Editing a nanobody against a Baetidae DNA repair methyltransferase

The target is methylated-DNA--protein-cysteine methyltransferase from Baetidae.

Target sequence: MKKCANKLSQIVVTSPIGNILVEFCTFGLHSVNQDPEINDRNFQPDFRRKVEILDTSSSLKSNQHALNCVHWLDTYFHNSNALTGVSEQQLFCTIEQTTDAPFYDKVYVALLKVPFGKTVSYKELATLAGSPKATRAAGSAMANNPFQLMVPCHRVLPSPSTSGKQRVGNYSSGKKVSVKEWLLVHEGHGLKNGHLV

Starting nanobody, numbered sequentially along its chain: QVQLVESGGGLVRPGGSLRLSCAASGSDFNRYFFGWYRQAPGKQRELVARIYSSGYTKYADSVKGRFTISRDNAKNAVYLQMNSLKPEDTAVYYCNARNWNRRGGDYWGQGTQVTVSS

The two are predicted to dock like this:
């Protein structure tokens, strides 16, 4: 990730999956994360919940990075057909996009190309990132992803079993598997007993 | 990374008040959001209050209206004002800091005892 010493601003945004914590500087986003208090025991999603800023600061509500982030999130949840016209890469401050970028950044850039409704295995993702044998490192990149949803680590699944069964796998170190399942169903997948159908 | 030290706990009668303080040291205080958690004997640690650097706060239902979390960015400090204390508020209270990004770990203080008893 690119080191950035710029002053950071923070907002809290409502969403169908609960509150989203957003951090940005004058150049763009540094993090997008679901409220850490949400877990598999208390997750109560509501598709109808609006995407809007909870902060009362009028200057932050009119900030272009905040507005762009809110727009992307709203499109993802409520107008997903329009998502193909939105470039996530222009939103980020800290993701390095050069050929000499660190491996994690190459994984994140590769993952941005996996569209809404599609999935990849960890092995496929490592190949897309330019290191076909680095499956464990791709998994570590997913655990360290600072841009939940926008860098769609929920679309990364374990390799299918020999019988072809596709497990959903872990999310947030196994603490938010129900969130991953909800996101995959939102993206058009069927789900049965922790497997895509 | 950040180091946290709590203070202000003690023994108080029901209906009384206490103010807990959490002194944070280390870099980049403004990149963290802070919380107070509590753990009573034989119970799981639970969130009491959280404050974000944006100024947004949230509270456990059991403490709403009685407790107020605040932060002082100039002093690198977080506070919990506890009013109308009840015996069920008896616990060790922990200050917690977390980075805004998903991969940031939790940082915890050592805790301060609050005892509410007649």

All structures and binding effects described here come from computation rather than measurement.

What happens when the binder takes R98M and R103W together in CDR3? Predicted binding is greatly reduced. In the starting design, R98 rests against the target's P36 and R103 against its N144, but the variant cannot be placed reliably on the target. Both edits replace a positive charge with a hydrophobic group, and their separate effects are unknown. The starting design stays the best design so far.

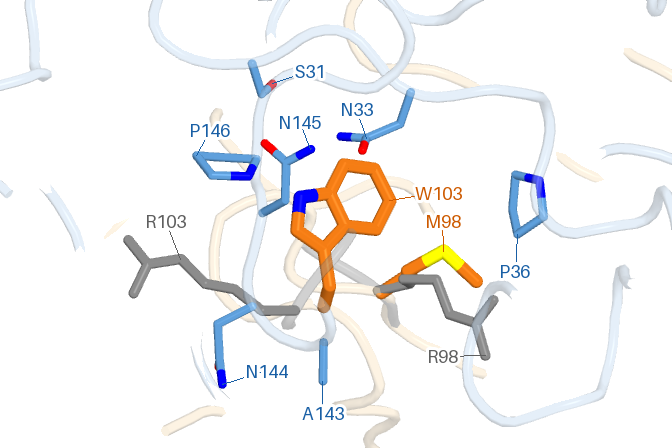
R98M and R103W, laid onto the earlier design's pose near target P36 and N144, with old side chains gray, new ones orange and target residues blue. These views use one predicted model apiece and draw its polar contacts as dashes; only those that persist from model to model count as bonds in the text.

How does R102S, also in CDR3, fare? It reduces predicted binding and is dropped. The binder's R102 lies against target N33 and hydrogen bonds to target S172, whereas the serine variant has no dependable pose. Serine may be too small to replace those contacts or make useful ones of its own.

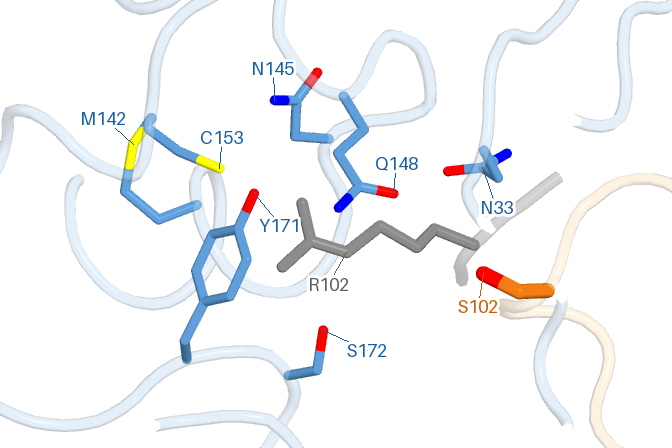
R102S with target N33 and S172.

What comes of combining N30D in CDR1 with W100F and R102T in CDR3? Predicted binding is improved, and this becomes the best design so far. Binder position 30 only grazes target Q10, before and after. W100 lay across the target's strand residues Q10, I11, L21 and E23. The smaller F100 gives up I11, keeps the others, adds V12 and V22, and makes a backbone hydrogen bond to target N33. T102 lacks the arginine's contacts and sits against target P36 instead, perhaps helped by the methyl group that serine lacks. New backbone hydrogen bonds also link binder R31 to target Q10 and binder S54 to target T56. This step alone cannot divide the credit, and all three edits carry forward.

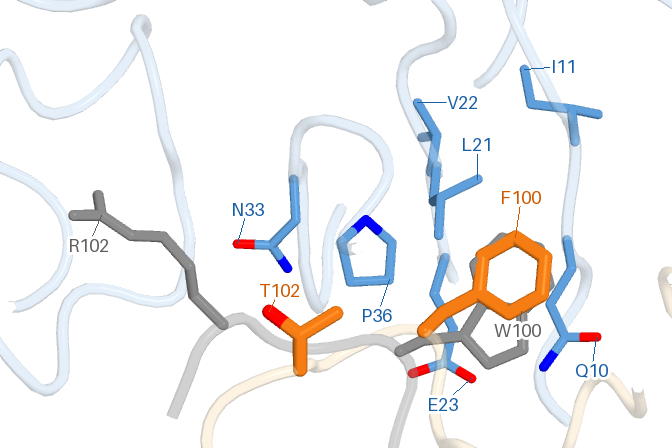
W100F and R102T with target Q10, L21, V22, E23, N33 and P36.

What does R31H do in CDR1? Predicted binding is reduced, so arginine stays. The binder's R31 packs against target L8, makes its backbone hydrogen bond to Q10 and forms a salt bridge with E23. Histidine merely brushes L8 and Q10. Shorter and mostly uncharged, it seems a poor partner for the glutamate. Binder F100 also loses touch with target V12, and the bond from binder S54 to target T56 disappears.

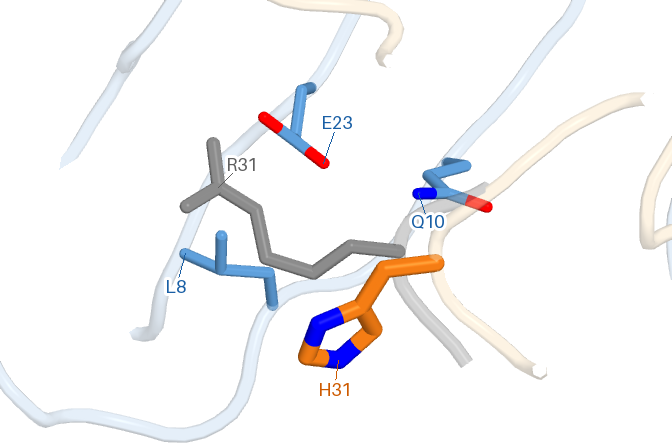
R31H with target L8, Q10 and E23.

How does the design respond to S53P in CDR2? This edit reduces predicted binding and is not kept. The binder's S53 hydrogen bonds to target Q10, which proline hardly reaches. Binder L47 gains contact with target E37, but the backbone hydrogen bonds of binder R31 and S54 are lost. Proline has no hydroxyl and restricts the backbone, so it may both remove a bond and shift its neighbors.

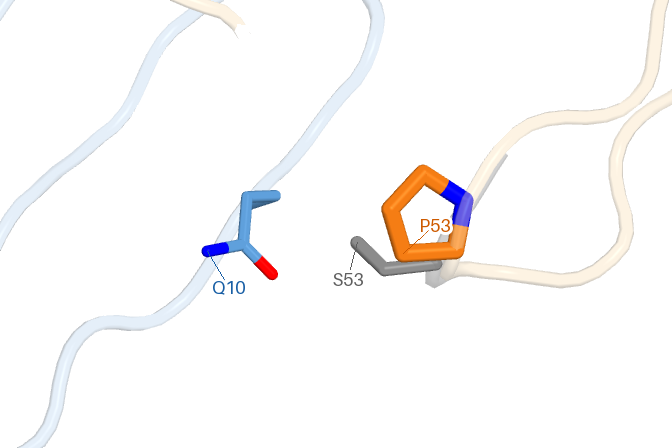
S53P with target Q10.

What about R98K in CDR3? Predicted binding is essentially unchanged. Lysine lies against target P36 just as arginine does, suggesting that either long, flexible, positive side chain can serve. Binder T102 gains contact with target N33, while binder S54 loses its bond to target T56. The best design so far keeps R98.

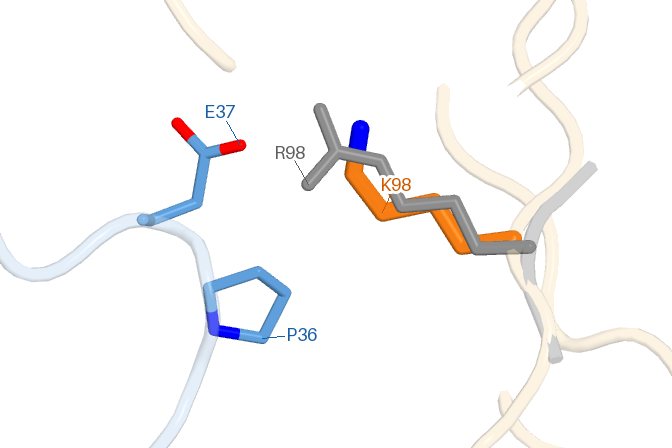
R98K with target P36 and E37.

What is the effect of F100Q in CDR3? Predicted binding is sharply reduced, and the edit is discarded. The binder's F100 covers a patch of target strands that includes the hydrophobic V12, L21 and V22. With glutamine, no trustworthy pose emerges. A flexible polar side chain probably cannot stand in for a flat nonpolar ring on this surface.

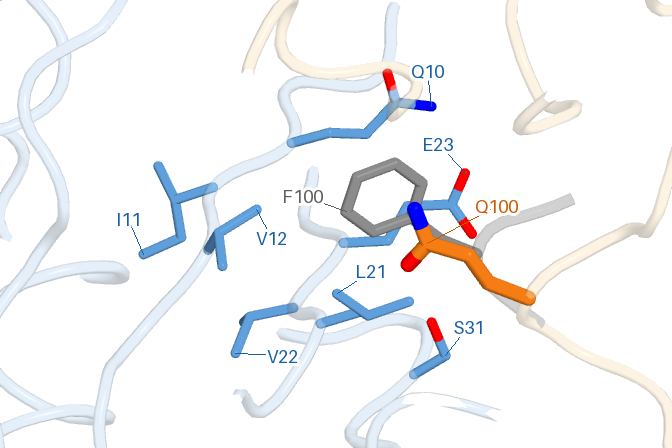
F100Q with target Q10, V12, L21, V22 and E23.

And N101Q, at the next position in CDR3? It greatly reduces predicted binding, so asparagine remains. The binder's N101 packs against target S31, while the variant's position on the target is uncertain. The edit keeps the amide and adds just one methylene group. That modest contact does not explain so large an effect, though a tight space or a particular loop shape might.

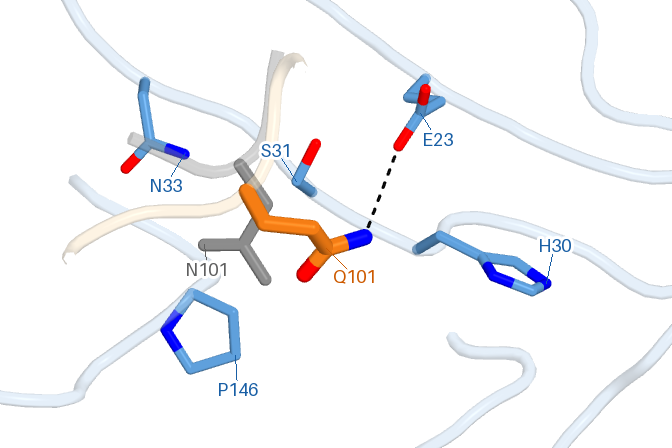
N101Q with target S31 and neighboring E23 and N33.

Where does F100L lead? Predicted binding is again greatly reduced, and F100 is retained. The ring's broad contact with the target strands gives way to a complex that cannot be modelled with confidence. Leucine is hydrophobic, so that property alone appears insufficient. Together with the glutamine result, this suggests that the patch favors a flat aromatic face.

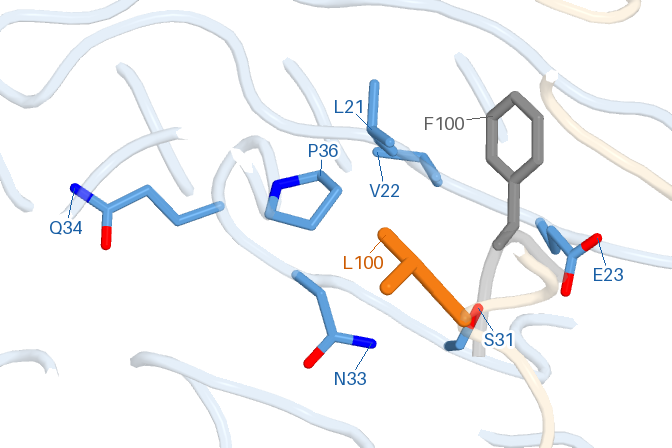
F100L with target L21, V22, E23 and N33.

What follows from F33D in CDR1 along with Y52F and S53L in CDR2? The set strongly reduces predicted binding and is left behind. Beforehand, binder F33 packs against target L21 and P36, Y52 against V12 and L21, and S53 hydrogen bonds to Q10. Afterward, there is no reliable pose. Aspartate brings a charge to a nonpolar contact, and the other edits each remove a hydroxyl. Any of these could contribute.

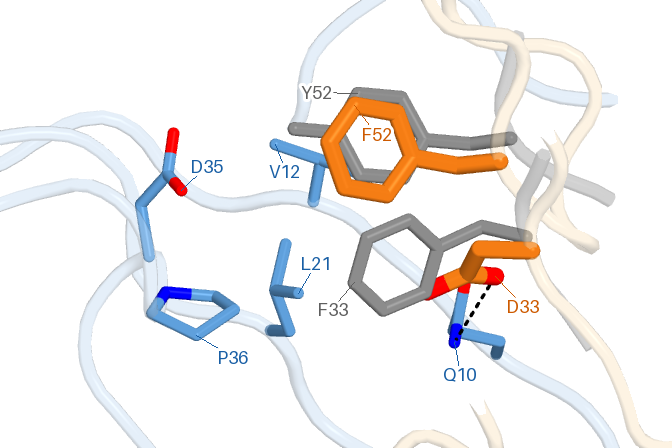
F33D and Y52F with target V12, L21 and P36.

What does Y52N do by itself? Predicted binding is greatly reduced, so tyrosine stays. The binder's Y52 ring in CDR2 rests on target V12 and L21, and the asparagine variant finds no convincing placement. A small polar amide probably leaves these hydrophobic side chains poorly covered.

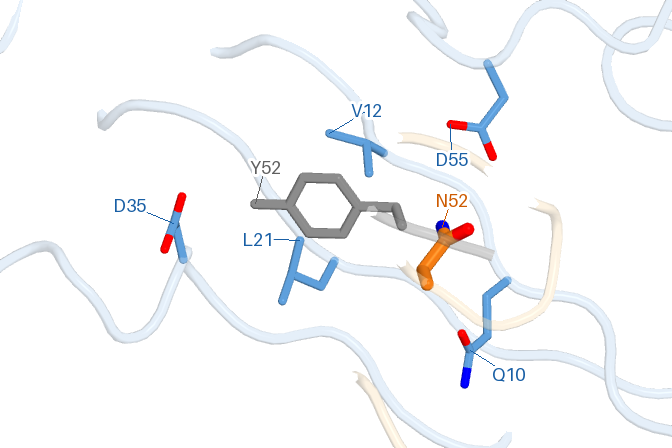
Y52N with target V12 and L21.

How does R98I turn out in CDR3? It reduces predicted binding by a wide margin and is set aside. The binder's R98 contacts target P36, but with isoleucine the pose is too uncertain to read. Lysine is tolerated here, whereas isoleucine and the earlier methionine-containing variant fare badly. Positive charge may therefore matter near the target's acidic D35 and E37, although R98 shows no salt bridge. Isoleucine's branching could also disturb the loop.

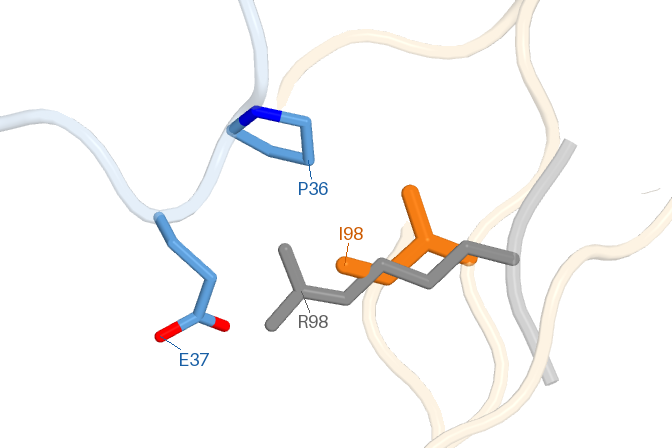
R98I with target P36 and E37.

What if F100W restores the starting residue at this CDR3 position? Predicted binding is greatly reduced, and phenylalanine stays. Tryptophan packs on the target strands in the starting design, yet it yields no dependable pose alongside binder D30 and T102. This comparison isolates the advantage of F100 in the present background. The larger ring may fit only some arrangements of the loop, so aromatic character is not the whole requirement.

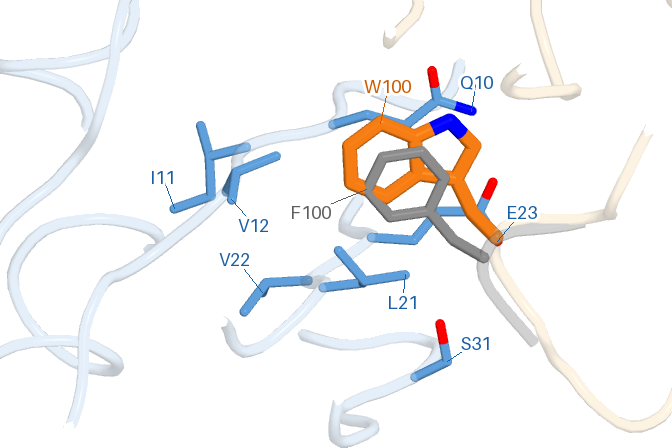
F100W with target Q10, I11, V12, L21, V22 and E23.

What is the result of K58T in CDR2? Predicted binding is improved, making this the best design so far. The binder's K58 forms a salt bridge with target D35, while threonine has no lasting target contact. Binder R50 also stops packing against target E37, and binder S54 loses its bond to target T56. These losses do not explain the gain. An exposed salt bridge can be worth little once the cost of ordering a lysine and displacing water is paid, which may be the case here.

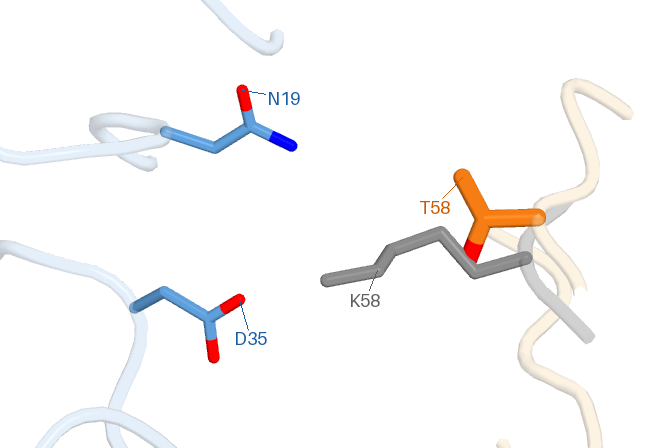
K58T with target N19 and D35.

How does Y56L, nearby in CDR2, compare? It improves predicted binding and joins the best design so far. The binder's Y56 at this point packs only against target L54. Leucine keeps that contact and also meets target V12 and D55. Its compact, branched side chain plausibly nestles against the target's valine and leucine better than a rigid ring does.

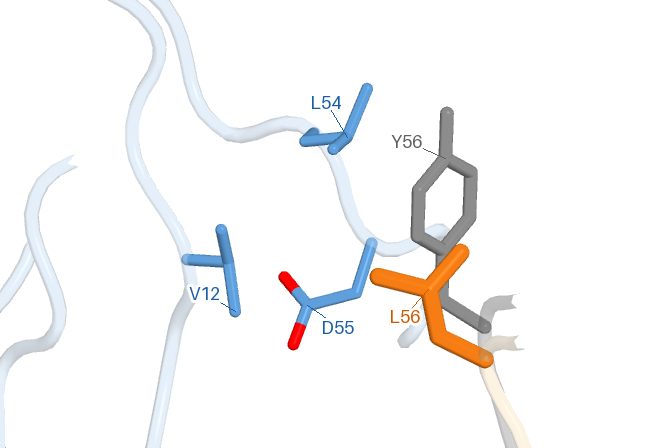
Y56L with target V12, L54 and D55.

What happens with T58D in CDR2 and N99L in CDR3? Predicted binding is improved, and both edits are kept. Neither binder position touches the target consistently before or after, so contacts offer no explanation. An effect on the binder's own loops is possible, but neither edit can be credited alone.

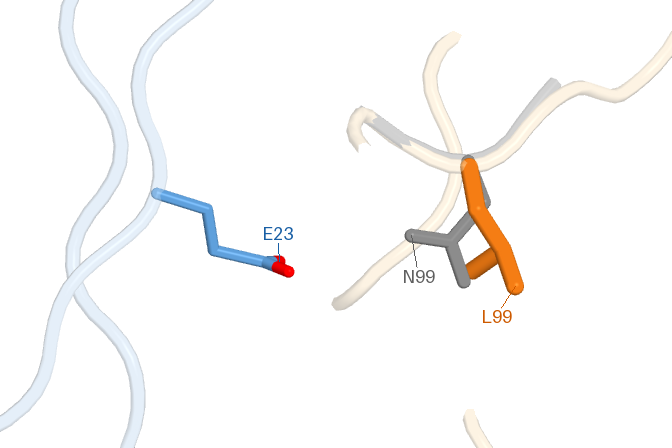
N99L with target E23.

That variant is the best overall. It carries N30D, Y56L, K58D, N99L, W100F and R102T relative to the start, with greatly improved predicted binding and a confidently modelled interface.

Final nanobody sequence: QVQLVESGGGLVRPGGSLRLSCAASGSDFDRYFFGWYRQAPGKQRELVARIYSSGLTDYADSVKGRFTISRDNAKNAVYLQMNSLKPEDTAVYYCNARLFNTRGGDYWGQGTQVTVSS

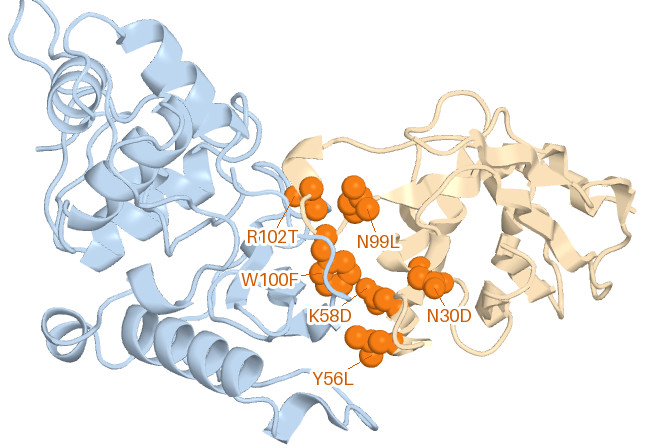
The whole final complex, with the target pale blue, the binder pale orange and side chains that differ from the start as orange spheres.

For this target, the predictions favor close nonpolar packing over the strands around its V12, L21 and V22. On the binder, that means phenylalanine at 100, an aromatic ring such as tyrosine at 52, and leucine at 56 reaching toward target L54. Binder F33 extends the packing to target P36, though it is never edited alone.

Around that patch, the predictions favor binder R31 paired with target E23, the small hydrogen-bonding S53 beside target Q10, N101 against target S31, and arginine or lysine at 98 next to target P36. The best design also places binder T102 on P36 and R103 on target N144 and N145. Its framework residues Y37 and L47 meet target E37, Q44 hydrogen bonds to target R41, and R50 in CDR2 now forms the salt bridge with target D35. The individual worth of these further contacts is untested, and binder position 58 appears to need no target contact at all.

The predictions argue against small polar residues at binder position 52, glutamine or leucine at 100, and tryptophan there alongside D30 and T102. They also disfavor histidine at 31, proline at 53, isoleucine at 98, glutamine at 101 and, in the starting background, serine at 102.